Student: Our target is a DUF1905 domain-containing protein from Propionibacteriales, and the binder is a nanobody.

The target sequence is: MEDFSFTAELWQWEAQTTSSWFFVSLPADLADDLRMEAGPPRGFGSIRVEVVIGSSVWKTSVFPSDGTFVLPVKKPVRVKEGIDPGDTVEVSVRPIDD

The starting design is: QVQLVESGGGLVQPGGSLRLSCAASGFTLSSYDNYWVRQAPGKGPEWLSHMSKSGDETKYTDSVKGRFTISRDNAKNTLYLQMNSLKPDDTAVYYCVAWDDYGPDSAYWGQGTQVTVSS

In silico complex, binder last:
């Protein structure tokens, strides 16, 4: 599986509860490349990925949103890498079949 | 193989009810915070409901409070959303989510199930 690298702004998804989720959005052209590398489209499904930001490596799922994917960035990664909403982040993703 | 599979969606008239199921395989659902999220056409995702890992705490967004009920059967490793008094504005793809900040794997999203509320 090929690694896909991009830069994106970290943004906070305001939930209507005390829970807040933080995402980067994949560029639309990269989203098309990711779908092709992961295999045939699966309707509304997410894509399992391994993610690298700085020294952090972890697995998650990217979620389809408005013609692209959103990638959740968990709190331990945000703390370790010192990133906050509004920051530009360099991200690598690789589709996985786990 | 790790996955979440939603089912139970369909076409229903306003005022009707549906029960959505989300079966997890390859991991234990109660080791994660569980959520229901929906995405209506032309809108961003909307958080609906949360169940804590222990199952002791549940929360709902205002738009569904009193109409939707989250529950989990740990023996079946399955999350449920009981939806009552459905409105056309509830039309969306519904996803279940398992979330954990502390493991090497932070999130699983299901494939989604379509709910359409129309006359």
């Amino acid at each position: 599986m090929e690694d896909f690298s991009f830069t994106a702004e970290l943004w906070q998804w305001e939930a209507q509860t005390t829970s807040s989720w933080f995402f980067v959005s994949l560029p639309a052209d990269l989203a098309d490349d990711l779908r092709m590398e992961a295999g045939p489209p699966r309707g509304f499904g997410s894509i399992r990925v391994e993610v690298v930001i700085g020294s952090s490596v972890w697995k998650t799922s990217v979620f389809p949103s408005d013609g692209t994917f959103v990638l959740p960035v968990k709190k331990p990664v945000r703390v370790k890498e010192g990133i906050d909403p509004g920051d530009t982040v360099e991200v690598s993703v690789r589709p996985i079949d786990d | 193989q790790v996955q979440l599979v939603e089912s139970g969606g369909g076409l229903v008239q306003p005022g009707g009810s549906l029960r959505l199921s989300c079966a997890a395989s390859g991991f234990t659902l109660s080791s994660y915070d569980n959520y229901w999220v929906r995405q209506a056409p032309g809108k961003g995702p909307e958080w609906l409901s949360h169940m804590s890992k222990s199952g002791d705490e549940t929360k709902y967004t205002d738009s569904v409070k009193g109409r939707f009920t989250i529950s989990r059967d740990n023996a079946k490793n399955t999350l449920y959303l009981q939806m009552n008094s459905l409105k056309p504005d509830d039309t969306a793809v519904y996803y279940c989510v398992a979330w954990d900040d502390y493991g090497p794997d932070s999130a699983y999203w299901g494939q989604g199930t379509q709910v359409t509320v129309s006359s």

What is the site like?

Tutor: The target presents strands bearing Trp21, Phe63, Pro72, Arg48 and Lys59, flanked by loops and a helical stretch around Pro76. Nanobody numbering simply runs along its sequence. All structures and outcomes here are computed predictions, not measurements.

Student: Does changing the binder's Asp101 to Ile, in CDR3, disrupt association?

Tutor: Yes, severely, in the prediction. Asp101 rests against target Pro76, whereas the mutant cannot be placed reliably. A branched hydrocarbon may be a poor neighbour for target Lys74 and Lys75. Asp101 stays.

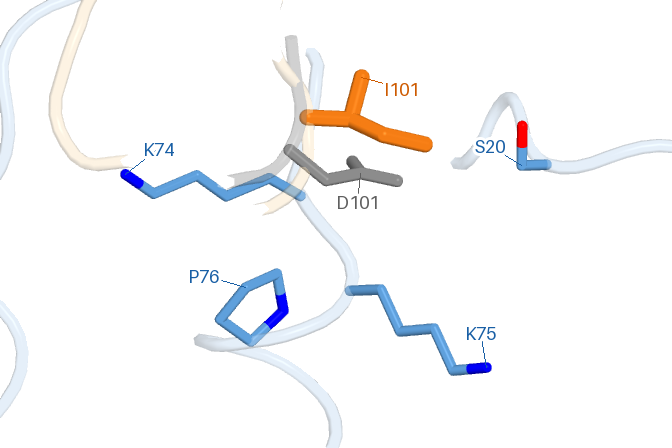
Binder Asp101 to Ile, with the old side chain gray, the new one orange, and target residues including Lys74, Lys75 and Pro76 blue. The close-ups each come from a single predicted structure, whose polar contacts are dashed; the description keeps to bonds found in a majority of the models.

Student: What's the binding outcome of Trp99 to Tyr, also in CDR3?

Tutor: A predicted improvement, making this the best design so far. Both rings lie against target Trp21 and Pro72. Elsewhere, binder His50 and Lys59 gain contact with target Thr17, and Asp101 hydrogen-bonds to the backbone of target Lys75. The smaller ring may let the binder settle closer.

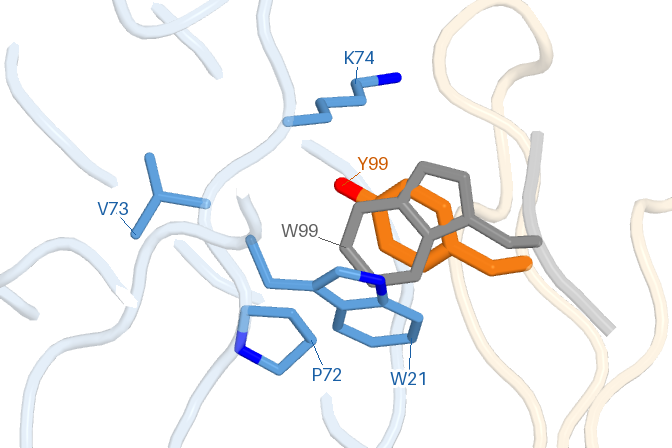
Trp99 to Tyr beside target Trp21 and Pro72.

Student: Tell me plainly whether Tyr102 to Arg, in the same loop, helps or harms binding.

Tutor: It is predicted to harm it, so Tyr102 stays. Tyrosine leans on target Pro76, while arginine only grazes Lys74, Lys75 and Pro76, and binder Asp101 loses its Pro76 contact. Positive charge beside those lysines is a plausible cause.

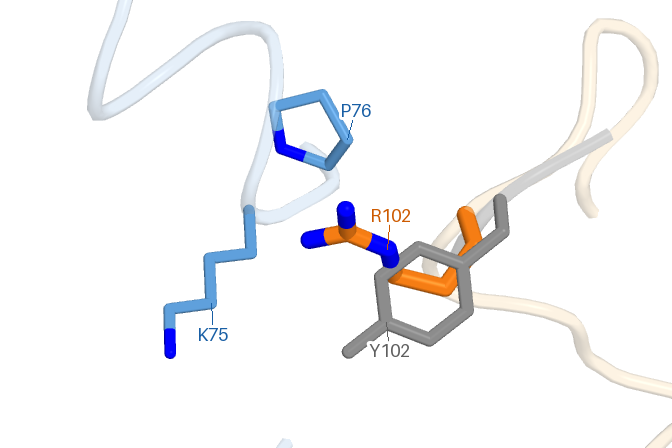
Tyr102 to Arg near target Lys75 and Pro76.

Student: Does His50 to Val, in CDR2, disrupt association?

Tutor: Yes, modelled association weakens, and His50 is kept. Histidine touches target Thr17, which the shorter valine hardly reaches. Binder Asp101 also loses contact with target Pro76, and Ser106 its hydrogen bond to target Trp58.

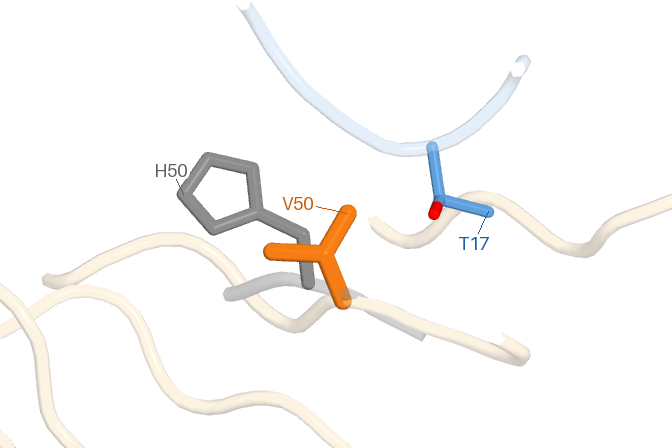
His50 to Val with target Thr17.

Student: What comes of Asp105 to Gln in CDR3?

Tutor: A reduction in predicted binding, so Asp105 remains. Glutamine still lies against target Lys59 but forfeits the salt bridge to target Arg48. That pairing seems to outweigh any repulsion from the target's nearby Asp98, though CDR2 contacts with target Thr17 also disappear.

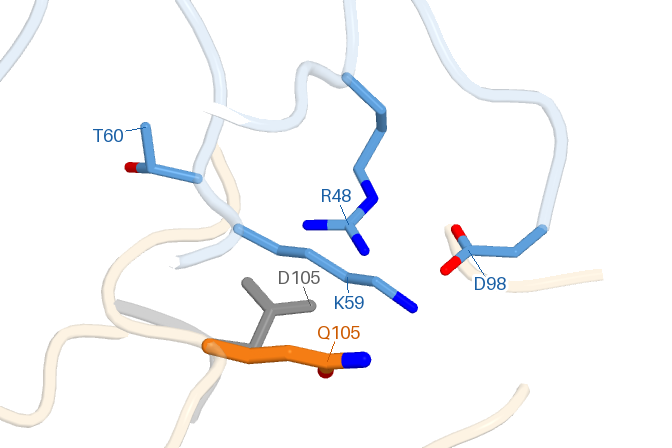
Asp105 to Gln among target Arg48, Lys59 and Asp98.

Student: Does Tyr108 to His, at the end of CDR3, help or harm?

Tutor: It helps predicted binding, giving the new best design so far. Tyrosine rests on target Arg48, whereas histidine only brushes Arg48 and Ser61. Binder Trp47 gains contact with target Thr18, but other contacts are lost, so the gain has no clear explanation.

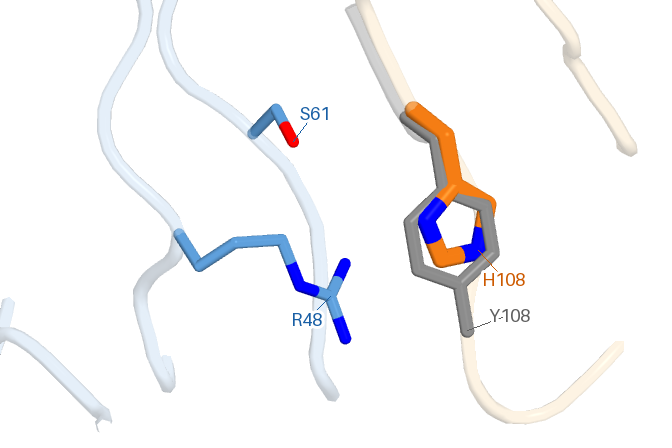
Tyr108 to His beside target Arg48 and Ser61.

Student: With His108 in place, does returning Tyr99 to Trp disrupt association?

Tutor: Yes, the computed loss is large, and Tyr99 stays. Tryptophan keeps target Trp21 and Pro72 and adds Lys74, yet binder Tyr35 and Trp47 lose contacts with the target loop bearing Thr17 and Thr18. The larger ring may shift how the nanobody sits.

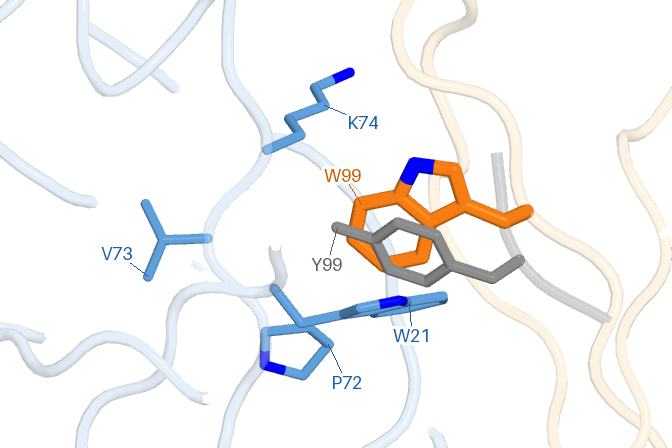
Tyr99 to Trp with target Trp21, Pro72 and Lys74.

Student: What's the outcome of Ser106 to Phe in CDR3?

Tutor: A large predicted reduction, so Ser106 is retained. Serine hydrogen-bonds to target Trp58 and Thr60 and pairs backbone to backbone with target Lys59. The mutant has no dependable bound arrangement. Phenylalanine lacks the hydroxyl and probably crowds this strand.

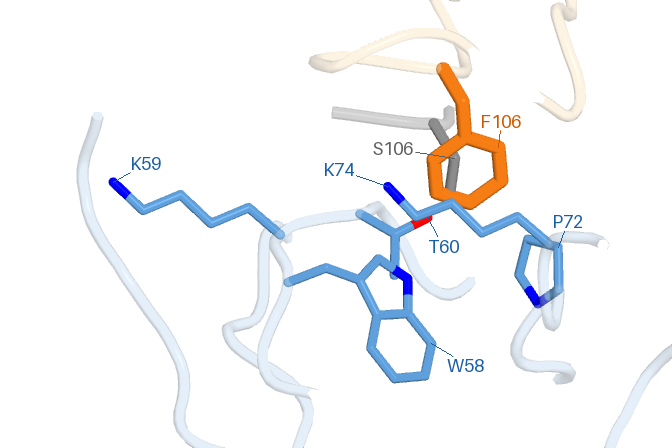
Ser106 to Phe near target Trp58, Lys59 and Thr60.

Student: Tell me whether Tyr99 to Phe helps or harms.

Tutor: It greatly harms predicted binding. Tyrosine sits against target Trp21 and Pro72, but without its hydroxyl the binder's placement becomes uncertain. No hydrogen bond from that hydroxyl to the target appears, so the contacts leave this unexplained.

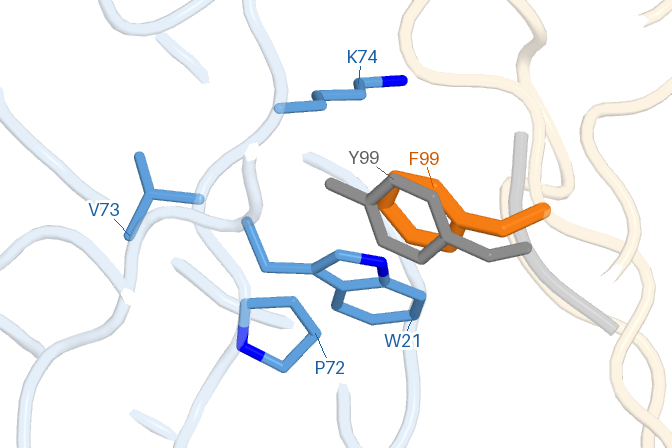
Tyr99 to Phe beside target Trp21 and Pro72.

Student: Does Tyr99 to Leu disrupt association?

Tutor: Yes, severe disruption is predicted, with no convincing complex. Leucine is hydrophobic, but offers target Trp21 and Pro72 no flat ring and has no polar tip.

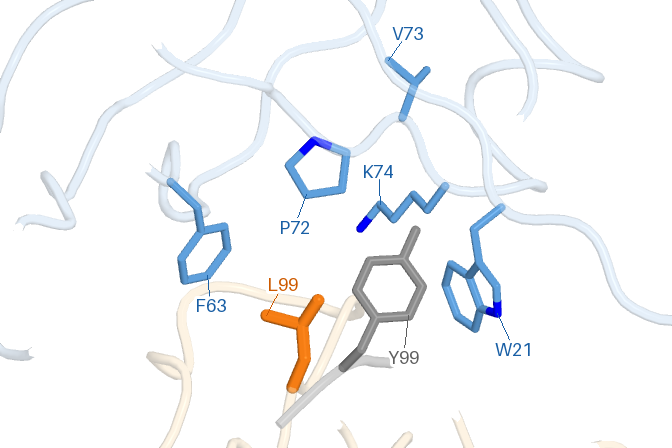
Tyr99 to Leu with target Trp21, Phe63 and Pro72.

Student: And the outcome of Tyr99 to Ile?

Tutor: A steep reduction in expected binding, again without a trustworthy placement. Branching nearer the backbone apparently does nothing to replace tyrosine's fit against target Trp21 and Pro72.

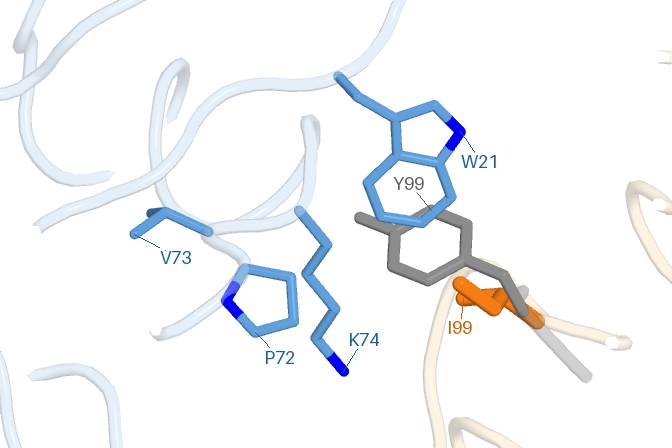
Tyr99 to Ile near target Trp21 and Pro72.

Student: Does Tyr99 to Asp help or harm?

Tutor: It harms modelled binding badly, leaving the arrangement unresolved. A short, charged side chain probably suits the nonpolar faces of target Trp21 and Pro72 poorly. Tyr99 carries forward.

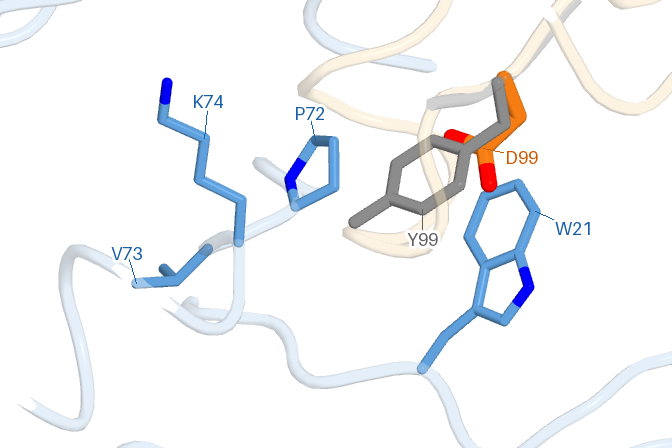
Tyr99 to Asp, laid onto the earlier design's pose, with target Trp21 and Pro72.

Student: Does Ala107 to Leu, in CDR3, disrupt association?

Tutor: No, predicted association is strongly promoted, and this becomes the best design so far. Alanine contributes through its backbone, hydrogen-bonding to target Arg48, Thr60 and Ser61. Leucine keeps bonds to Arg48 and Ser61 while its side chain reaches target Trp21, Ser61, Phe63 and Pro72. Filling that largely hydrophobic patch seems to outweigh the lost hydrogen bonds, including binder Ser106's to target Trp58.

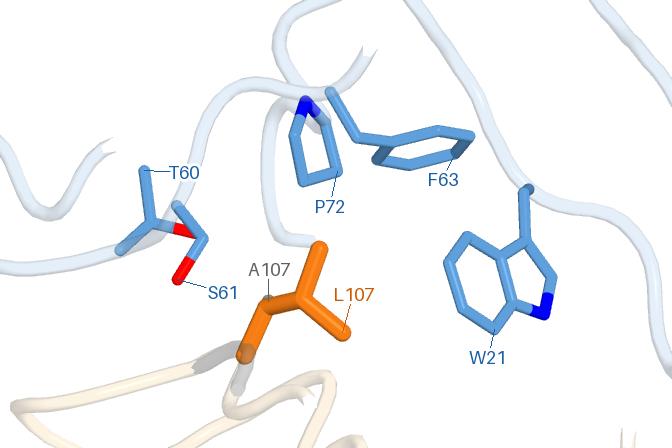
Ala107 to Leu among target Trp21, Ser61, Phe63 and Pro72.

Student: What's the binding outcome of Tyr35 to Thr in CDR1?

Tutor: A large computed reduction, so Tyr35 stays. Its ring touches target Thr18 and Trp21, while the mutant finds no reliable position. Threonine is probably too short to span them.

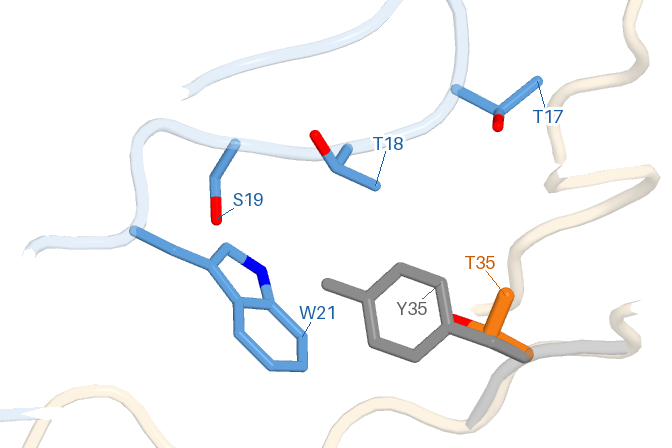
Tyr35 to Thr, laid onto the earlier design's pose, with target Thr18 and Trp21.

Student: Plainly, does Tyr35 to Phe help or harm?

Tutor: Neither, really, in the prediction, and Tyr35 is kept. Phenylalanine makes the same contacts with target Thr18 and Trp21, suggesting that the ring matters here and the hydroxyl is dispensable.

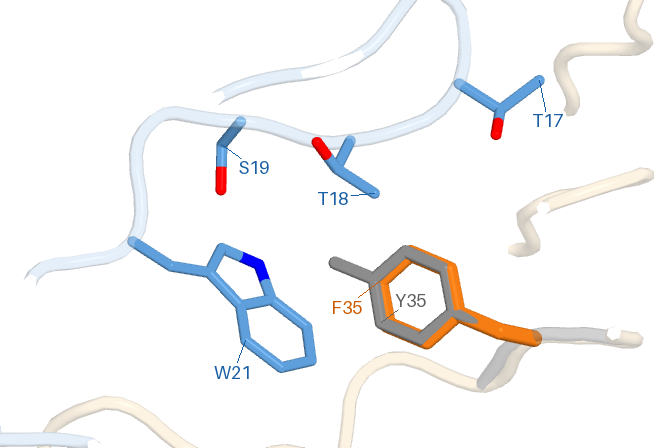
Tyr35 to Phe beside target Thr18 and Trp21.

Student: Does Pro104 to Glu, in CDR3, disrupt association?

Tutor: No, modelled association is essentially unaffected, and Pro104 stays. Both residues hydrogen-bond backbone to backbone with target Lys59, which may be why this substitution matters little.

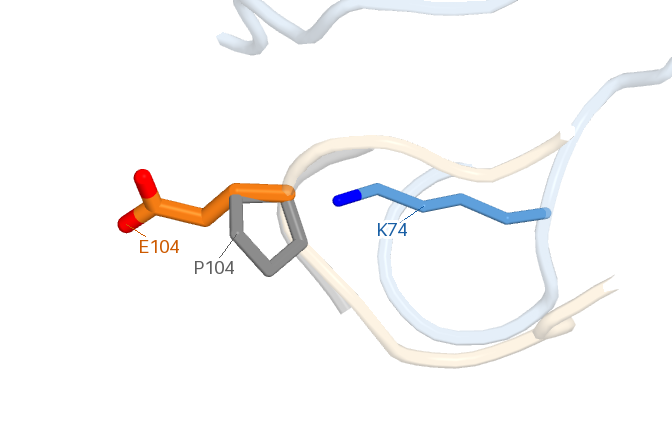
Pro104 to Glu with target Lys74.

Student: What's the outcome of Tyr102 to Ile?

Tutor: No meaningful shift is predicted, so Tyr102 remains. Tyrosine lies against target Lys75 and Pro76, while isoleucine merely skims Lys74 and Pro76. Since losing that packing is tolerated, arginine's earlier penalty more likely reflects its charge.

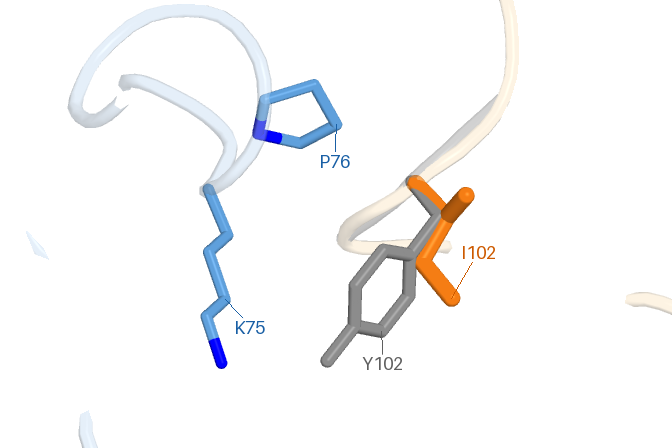
Tyr102 to Ile near target Lys75 and Pro76.

Student: Which design is best overall?

Tutor: The one combining Trp99 to Tyr, Tyr108 to His and Ala107 to Leu. It is predicted to bind far better than the start, with a confidently modelled interface.

Its sequence is: QVQLVESGGGLVQPGGSLRLSCAASGFTLSSYDNYWVRQAPGKGPEWLSHMSKSGDETKYTDSVKGRFTISRDNAKNTLYLQMNSLKPDDTAVYYCVAYDDYGPDSLHWGQGTQVTVSS

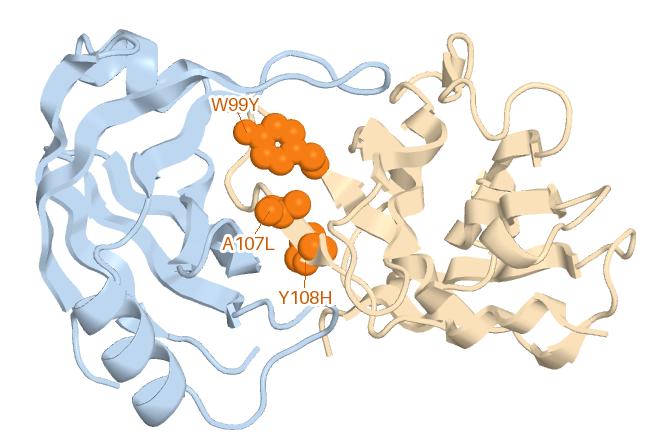
The final complex, with the target pale blue, the binder pale orange, and side chains that differ from the start as orange spheres.

Student: So what does this target want from a binder?

Tutor: The predictions favor covering the target's Trp21, Phe63 and Pro72 patch with leucine at binder position 107, tyrosine at 99, and tyrosine or phenylalanine at 35. Around it, they favor small polar residues: Ser106 against the target strand, Asp105 paired with target Arg48, and Asp101, which forms a salt bridge with target Arg78 in the final complex. Histidine is preferred to valine at 50 and, for unclear reasons, to tyrosine at 108.

Positions 102 and 104 allow some freedom. The predictions argue against arginine at 102, isoleucine at 101, losing the charge at 105, bulk at 106, removing the ring at 35, and every replacement tried for Tyr99.